User: An isoleucine on a loop of the target touches both a strand and a helix of a 71-residue minibinder. The target is YncE, a DNA-binding beta-propeller fold protein from Nonomuraea, or possibly one domain of it.

Target sequence: MPSGLALAAALLLGTGSLVNPAAAAPAIQARYAGLTTCAKPKRHICGPWRLWLKGGATLPLRDAQVRSLDEHGRKLALRAPIAVDAHGRFAAYFKTSTRRLVVRNLNTRKVVSIPGTAGATPRSLLMHELDLAVSPHGRYVVVDPIPGSSTTSVIEVATGKTWALPDYARVRGFSPDGRLLQVQLDFEESVVYRPGGTLPSGGAAVVGWVTMRDGGTHFAGVSREGRTTYVRFYAAATAMEHRHPLRMTLPRGHEPRRLDYTSSGRLVLLSLKQPGEYASRSIDPATGKIKVVDSFRISTHTWDVHLAGE

Starting binder: MFLIWESGGYEVWEDDNNKIYLYIEKIDTEIELTKEEFEEFLEKHPKELSKKEIFTLQYLMDKFLIRRIQQ

The two are predicted to dock like this:
Amino acid sequence: MPSGLALAAALLLGTGSLVNPAAAAPAIQARYAGLTTCAKPKRHICGPWRLWLKGGATLPLRDAQVRSLDEHGRKLALRAPIAVDAHGRFAAYFKTSTRRLVVRNLNTRKVVSIPGTAGATPRSLLMHELDLAVSPHGRYVVVDPIPGSSTTSVIEVATGKTWALPDYARVRGFSPDGRLLQVQLDFEESVVYRPGGTLPSGGAAVVGWVTMRDGGTHFAGVSREGRTTYVRFYAAATAMEHRHPLRMTLPRGHEPRRLDYTSSGRLVLLSLKQPGEYASRSIDPATGKIKVVDSFRISTHTWDVHLAGE
Amino acid sequence: MFLIWESGGYEVWEDDNNKIYLYIEKIDTEIELTKEEFEEFLEKHPKELSKKEIFTLQYLMDKFLIRRIQQ
């Protein structure tokens, strides 16, 4: 008996732990966060923030604050914010037990509390008066208050270092490596911003709905003319198109929802068919080849949906 | 009707048909949050609103209209 079990145990330990890398890195990719509702006695929020994942699984975030609190610490019907990064690998939210801003790595399960005053709600603001964004790799969190009450803050997660943006600036996205921000000025053009640098940190302003590539030298945008969807490419230095656009026809009822660069320089186009039907397409800008890489429908008992990247 | 958000003289309400409304206390005005009604409202009221108020409305539009029409 002992020799047989010992041999089997040794074989399992030797094979299982060392040579299965495929399960480690890309296991979790969140599509969106949402709040589950229950119908009775009347429709209400009845569970934690929950992530819906590529592949169909869900992940409850039981440590995430759901309801905002008034100035006396009493629960409001209004919701505390949550964000998921564009790659679906990190979530930012207020932790219920501490009321502090945290970033969760969805794959390692590590939760990092942002140190110092940066991890607290701004004075004179309640959680529901804030929106959050989190960069790829969890490097930065953006705290975006109601305009005119306070300025948008960019927070380096590891250190709590904080940079305030000018009044009426909005963060619209991040480079895929999470090092640069796309900042919209006065509700009009987007510029490149490196935290701690000048604003803009280089290049000309790009107008429209765009996404920024690593290094901040190129933007891509999506537009629709009739039944044709165009992906257009801009040089940041000039804000001018620098190559011919790509053309595509989305399936009937689908409209462009968001466009994001990946680390490899490919694009991902998310399209929406109302109500709540989404598809993601990978686009190789070098060849123009397009491939559906995900499709999903928002769960019917879900409120307050936050798509990855929004 | 249910109050789903409030701050700074703005209230956002949802009715039983999941339509969303914005109430602006300063001008005692309610609008349904659709892209069309919001754009029409901004075209009709540019002199009544400060730069701060216009950006607050754009913020609320982004926050509530985009999310609601995706669900």

How does the binder sit?

Reply: Every structure and binding outcome here comes from computation, not measurement. That isoleucine is the target's I146. The binder's first strand lies against target H128 and E129, its second helix runs past I146, R170 and F187, and its tail reaches R257 and V305. Each variant is compared with the current lead, initially the starting design.

User: Binder S7, in the first strand, hydrogen-bonds to and rests against target E129. What does S7→Y do?

Reply: The variant is predicted to bind much more weakly. No reliable pose emerges, which suggests that the ring is too bulky for serine's place.

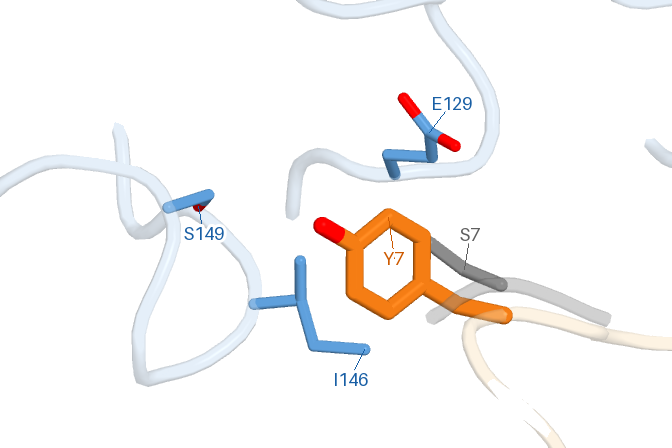
S7→Y near target E129, I146 and S149, with the old side chain gray, the new one orange and target residues blue. The close-ups each come from a single predicted structure, whose polar contacts are dashed; the text counts only contacts that most of the models share.

User: In the binder's second helix, K52 touches target G148. How about K52→H?

Reply: Predicted binding is about the same. Histidine meets P147 as well as G148, while the tail loses some contacts, including R67's salt bridge to target D131. The starting design stays the current lead.

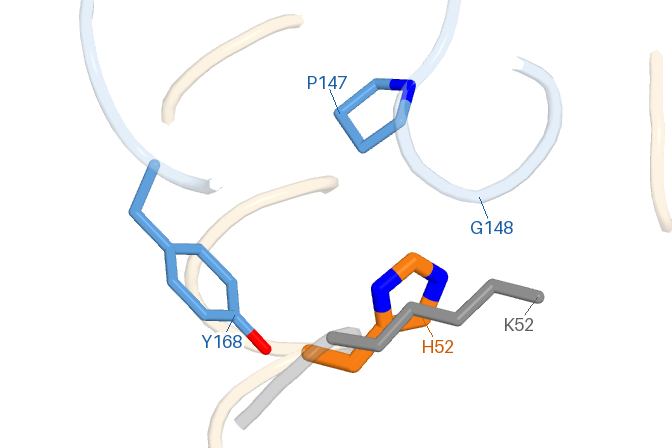
K52→H with target P147, G148 and Y168.

User: What if binder S7, the partner of target E129, undergoes S7→H?

Reply: It is predicted to bind more weakly. Histidine keeps the hydrogen bond and also touches I146, but the binder's tail loses its bond to Q274. The bond to E129 is apparently not enough when the side chain is larger.

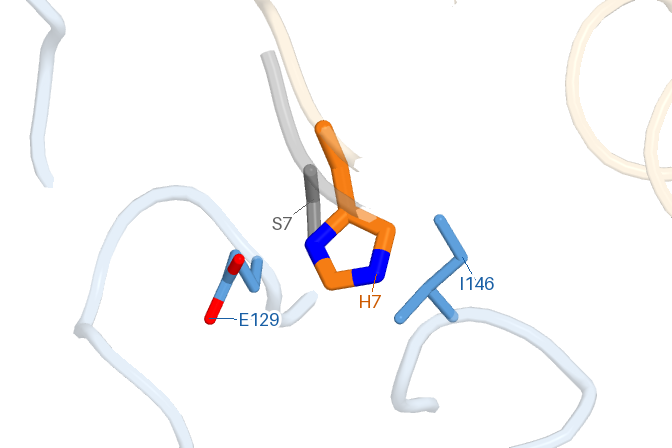
S7→H beside target E129 and I146.

User: Binder Y59, in the second helix, lies against target P145, I146, P147 and R170. And Y59→I?

Reply: Much weaker binding is predicted. The pose shifts, isoleucine touches only R170, and binder T56 loses I146. A shorter, branched side chain probably cannot reach the target's loop.

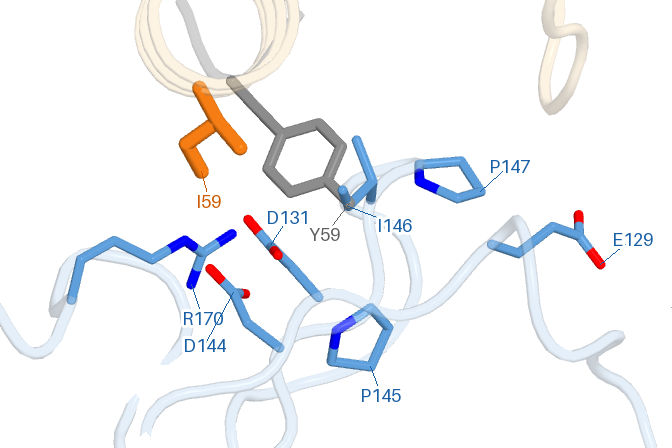
Y59→I among target D144, P145, I146, P147 and R170.

User: In the binder's tail, I69 makes a backbone hydrogen bond to target Q274. What follows from I69→P?

Reply: This variant is predicted to bind more tightly and becomes the current lead. Proline gives up that bond and settles against V305 and L307, while binder Q71 bonds to the backbone of T302. The ring may stiffen the tail as well as suit this nonpolar patch.

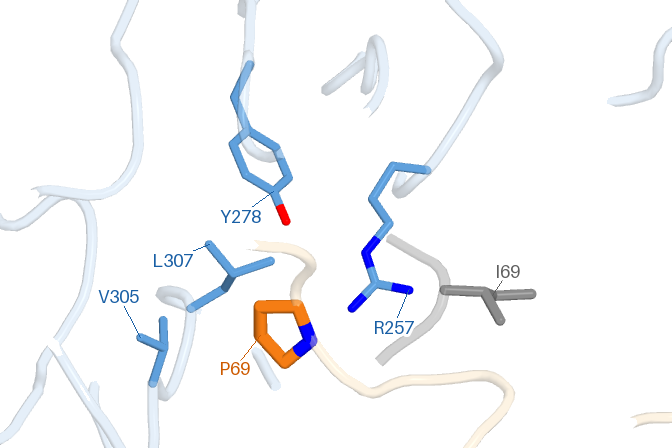
I69→P near target R257, Y278, V305 and L307, with the old binder laid onto the new pose.

User: Helix residue D62 of the binder forms salt bridges with target R170 and R172. Does D62→E matter?

Reply: The prediction is essentially unchanged, so aspartate stays. Glutamate keeps the salt bridges, and the flexible arginines can presumably accommodate either length of acid.

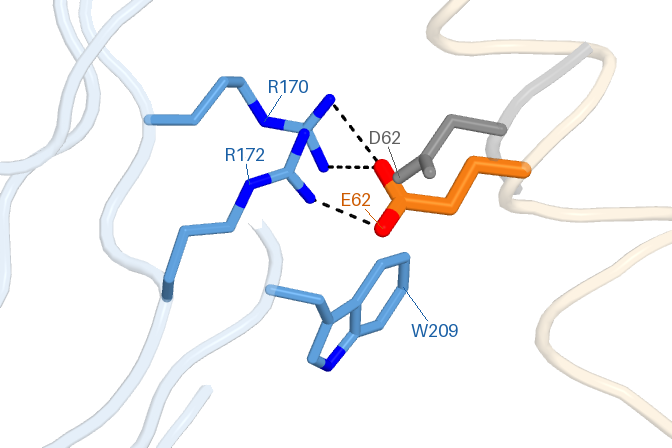
D62→E with target R170, R172 and W209.

User: In the current lead, binder S7 bonds to target E129 and also touches I146. What about S7→R?

Reply: Binding is predicted to be far weaker, and the model finds no dependable pose. Arginine could pair with glutamate in principle, but its size probably outweighs the favorable charge.

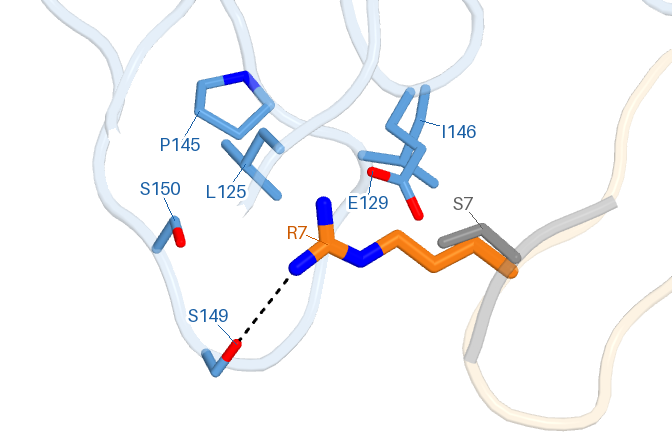
S7→R amid target E129, P145, I146 and S149.

User: Binder E6, on the first strand, leans on target L78, and its backbone bonds to H128. How does E6→D fare?

Reply: That substitution leaves the binder predicted to bind more weakly. The backbone bond survives, but the L78 contact goes. Glutamate's extra methylene likely provides the reach to the leucine.

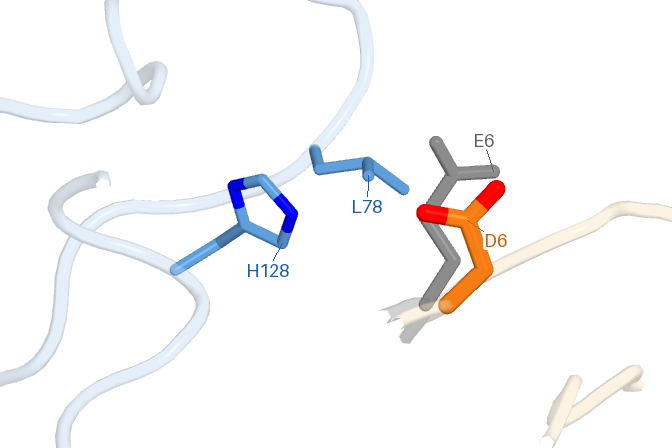
E6→D beside target L78 and H128.

User: Binder S7 sits against target E129 and I146. What happens with S7→E?

Reply: The variant is expected to bind far more weakly, with no trustworthy pose. Glutamate adds bulk and would put a negative charge beside E129, and both may hurt.

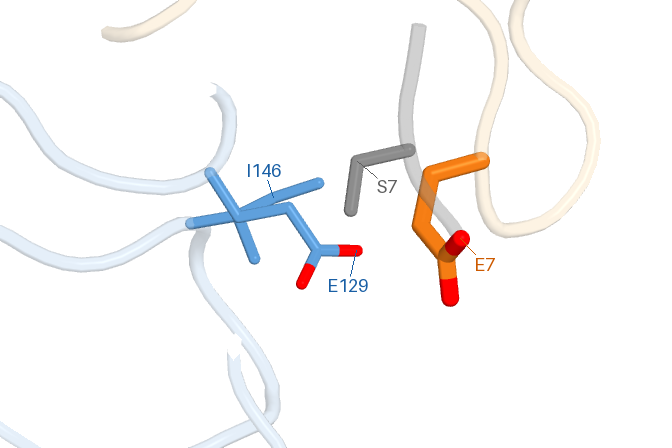
S7→E with target E129 and I146.

User: Q58, in the binder's second helix, rests on target F187. And Q58→N?

Reply: Predicted binding hardly moves. The shorter amide still reaches F187, so either length seems to serve, and glutamine stays.

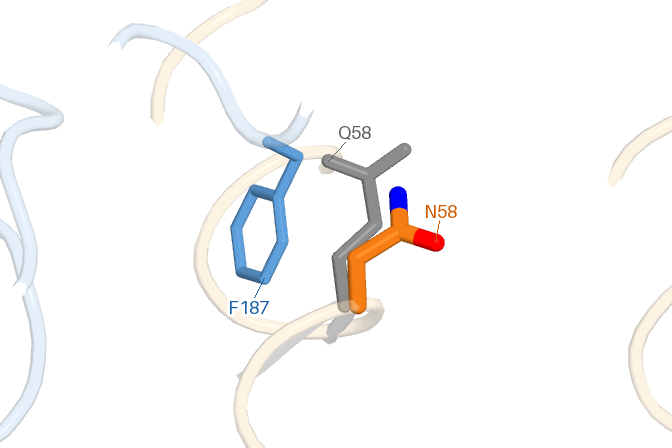
Q58→N next to target F187.

User: G8, in a binder loop, has no steady contact with the target. What does G8→A bring?

Reply: There is no real change in predicted binding. The added methyl only grazes I146, probably too lightly to matter, and the substitution is not kept.

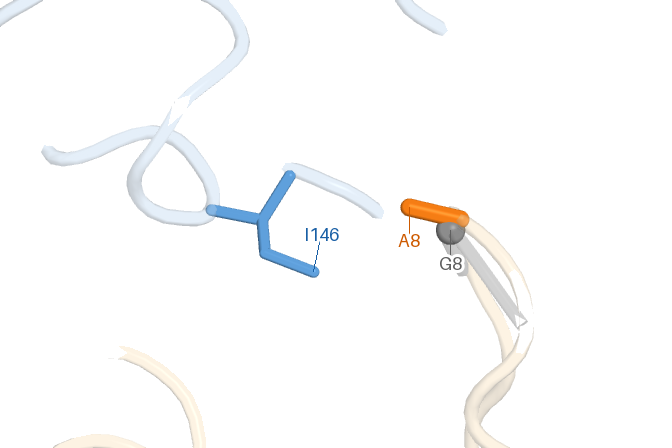
G8→A near target I146.

User: What about S7→V, replacing the binder hydroxyl that bonds to target E129, next to I146?

Reply: It is predicted to bind much more weakly. Valine touches both residues but cannot hydrogen-bond through its side chain, and the strand loses backbone bonds from binder I4 to R79 and from E6 to H128. Taken together, the substitutions here suggest a need for both small size and a hydrogen-bond donor.

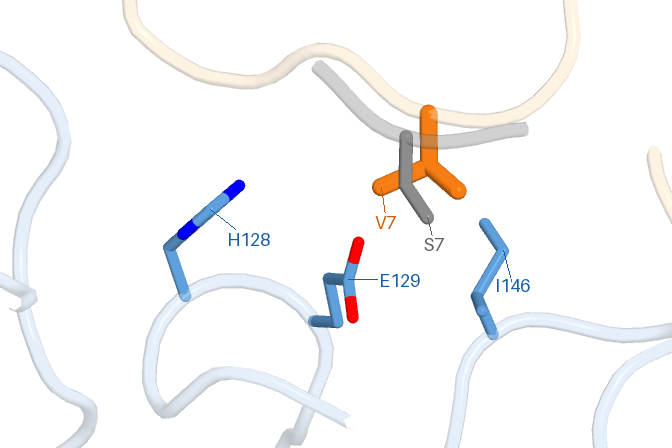
S7→V with target H128, E129 and I146.

User: Binder D62 pairs with target R170 and R172. How does D62→H compare?

Reply: Weaker binding is predicted. The salt bridges vanish, and histidine just brushes R172 and F187. Since glutamate is tolerated, negative charge appears to be what counts.

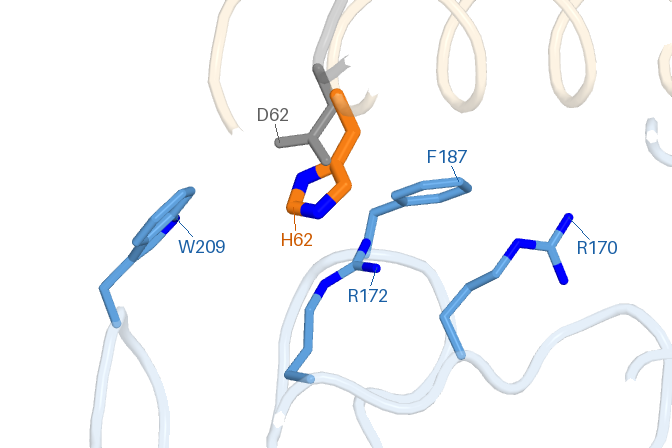
D62→H among target R170, R172, F187 and W209.

User: In the current lead, binder Y59 lies against target P147 and R170. What comes of Y59→K?

Reply: The variant is predicted to bind much more tightly and becomes the current lead. Lysine forms a salt bridge with D144, hydrogen-bonds to the backbone of P145, and runs alongside I146 and R170. It probably combines the reach that isoleucine lacks with a charged tip, which tyrosine cannot offer the aspartate.

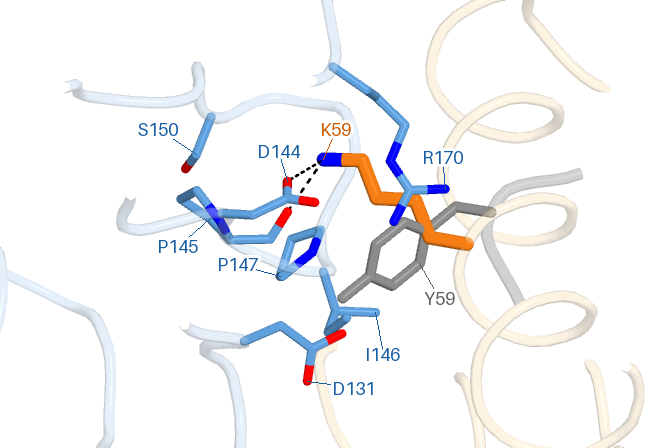
Y59→K among target D144, P145, I146, P147 and R170.

User: E14, on the binder's second strand, makes no lasting contact with the target. And E14→Q?

Reply: It is predicted to bind about equally well. Glutamine also stays clear of the target, which likely explains why the lost charge matters little. The current lead keeps E14.

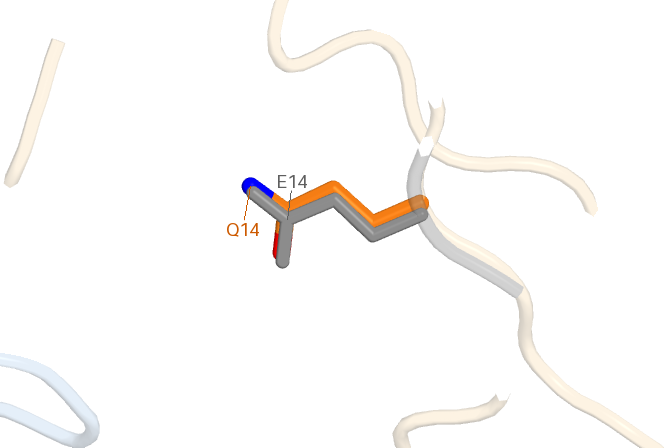
E14→Q, with no target residue close enough to be drawn.

User: Which design is best overall, and what does this target want?

Reply: The best carries I69→P and Y59→K. It has a confidently modelled interface and is predicted to bind much more tightly than the starting design.

Final binder: MFLIWESGGYEVWEDDNNKIYLYIEKIDTEIELTKEEFEEFLEKHPKELSKKEIFTLQKLMDKFLIRRPQQ

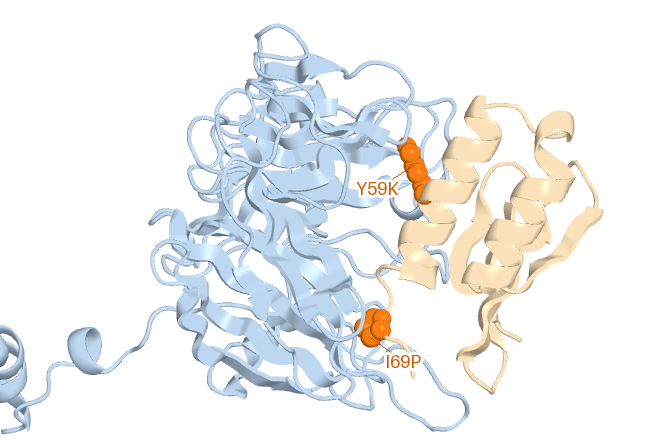
The whole final complex, with the target pale blue, the binder pale orange and side chains that differ from the start as orange spheres.

On the binder's second helix, the predictions favor matched charges: lysine at 59, reaching target D144 and the P145 backbone, and either acid at 62, facing R170 and R172. On the first strand, they favor serine at 7 for target E129 and glutamate at 6, long enough to meet L78. In the tail, they favor proline at 69, which ends up against target I298 and V305.

Other modelled contacts go untested by substitution: binder W5, T56 and L60 surround target I146, F55 lies on Y168, R170 and F187, and K63 and R67 pair with D131. Binder positions 8, 14, 52 and 58 tolerate the replacements tried, with no predicted gain.

The predictions argue against larger or nonpolar side chains at binder position 7, a shorter acid at 6, a branched hydrophobic residue such as isoleucine at 59, and loss of the negative charge at 62.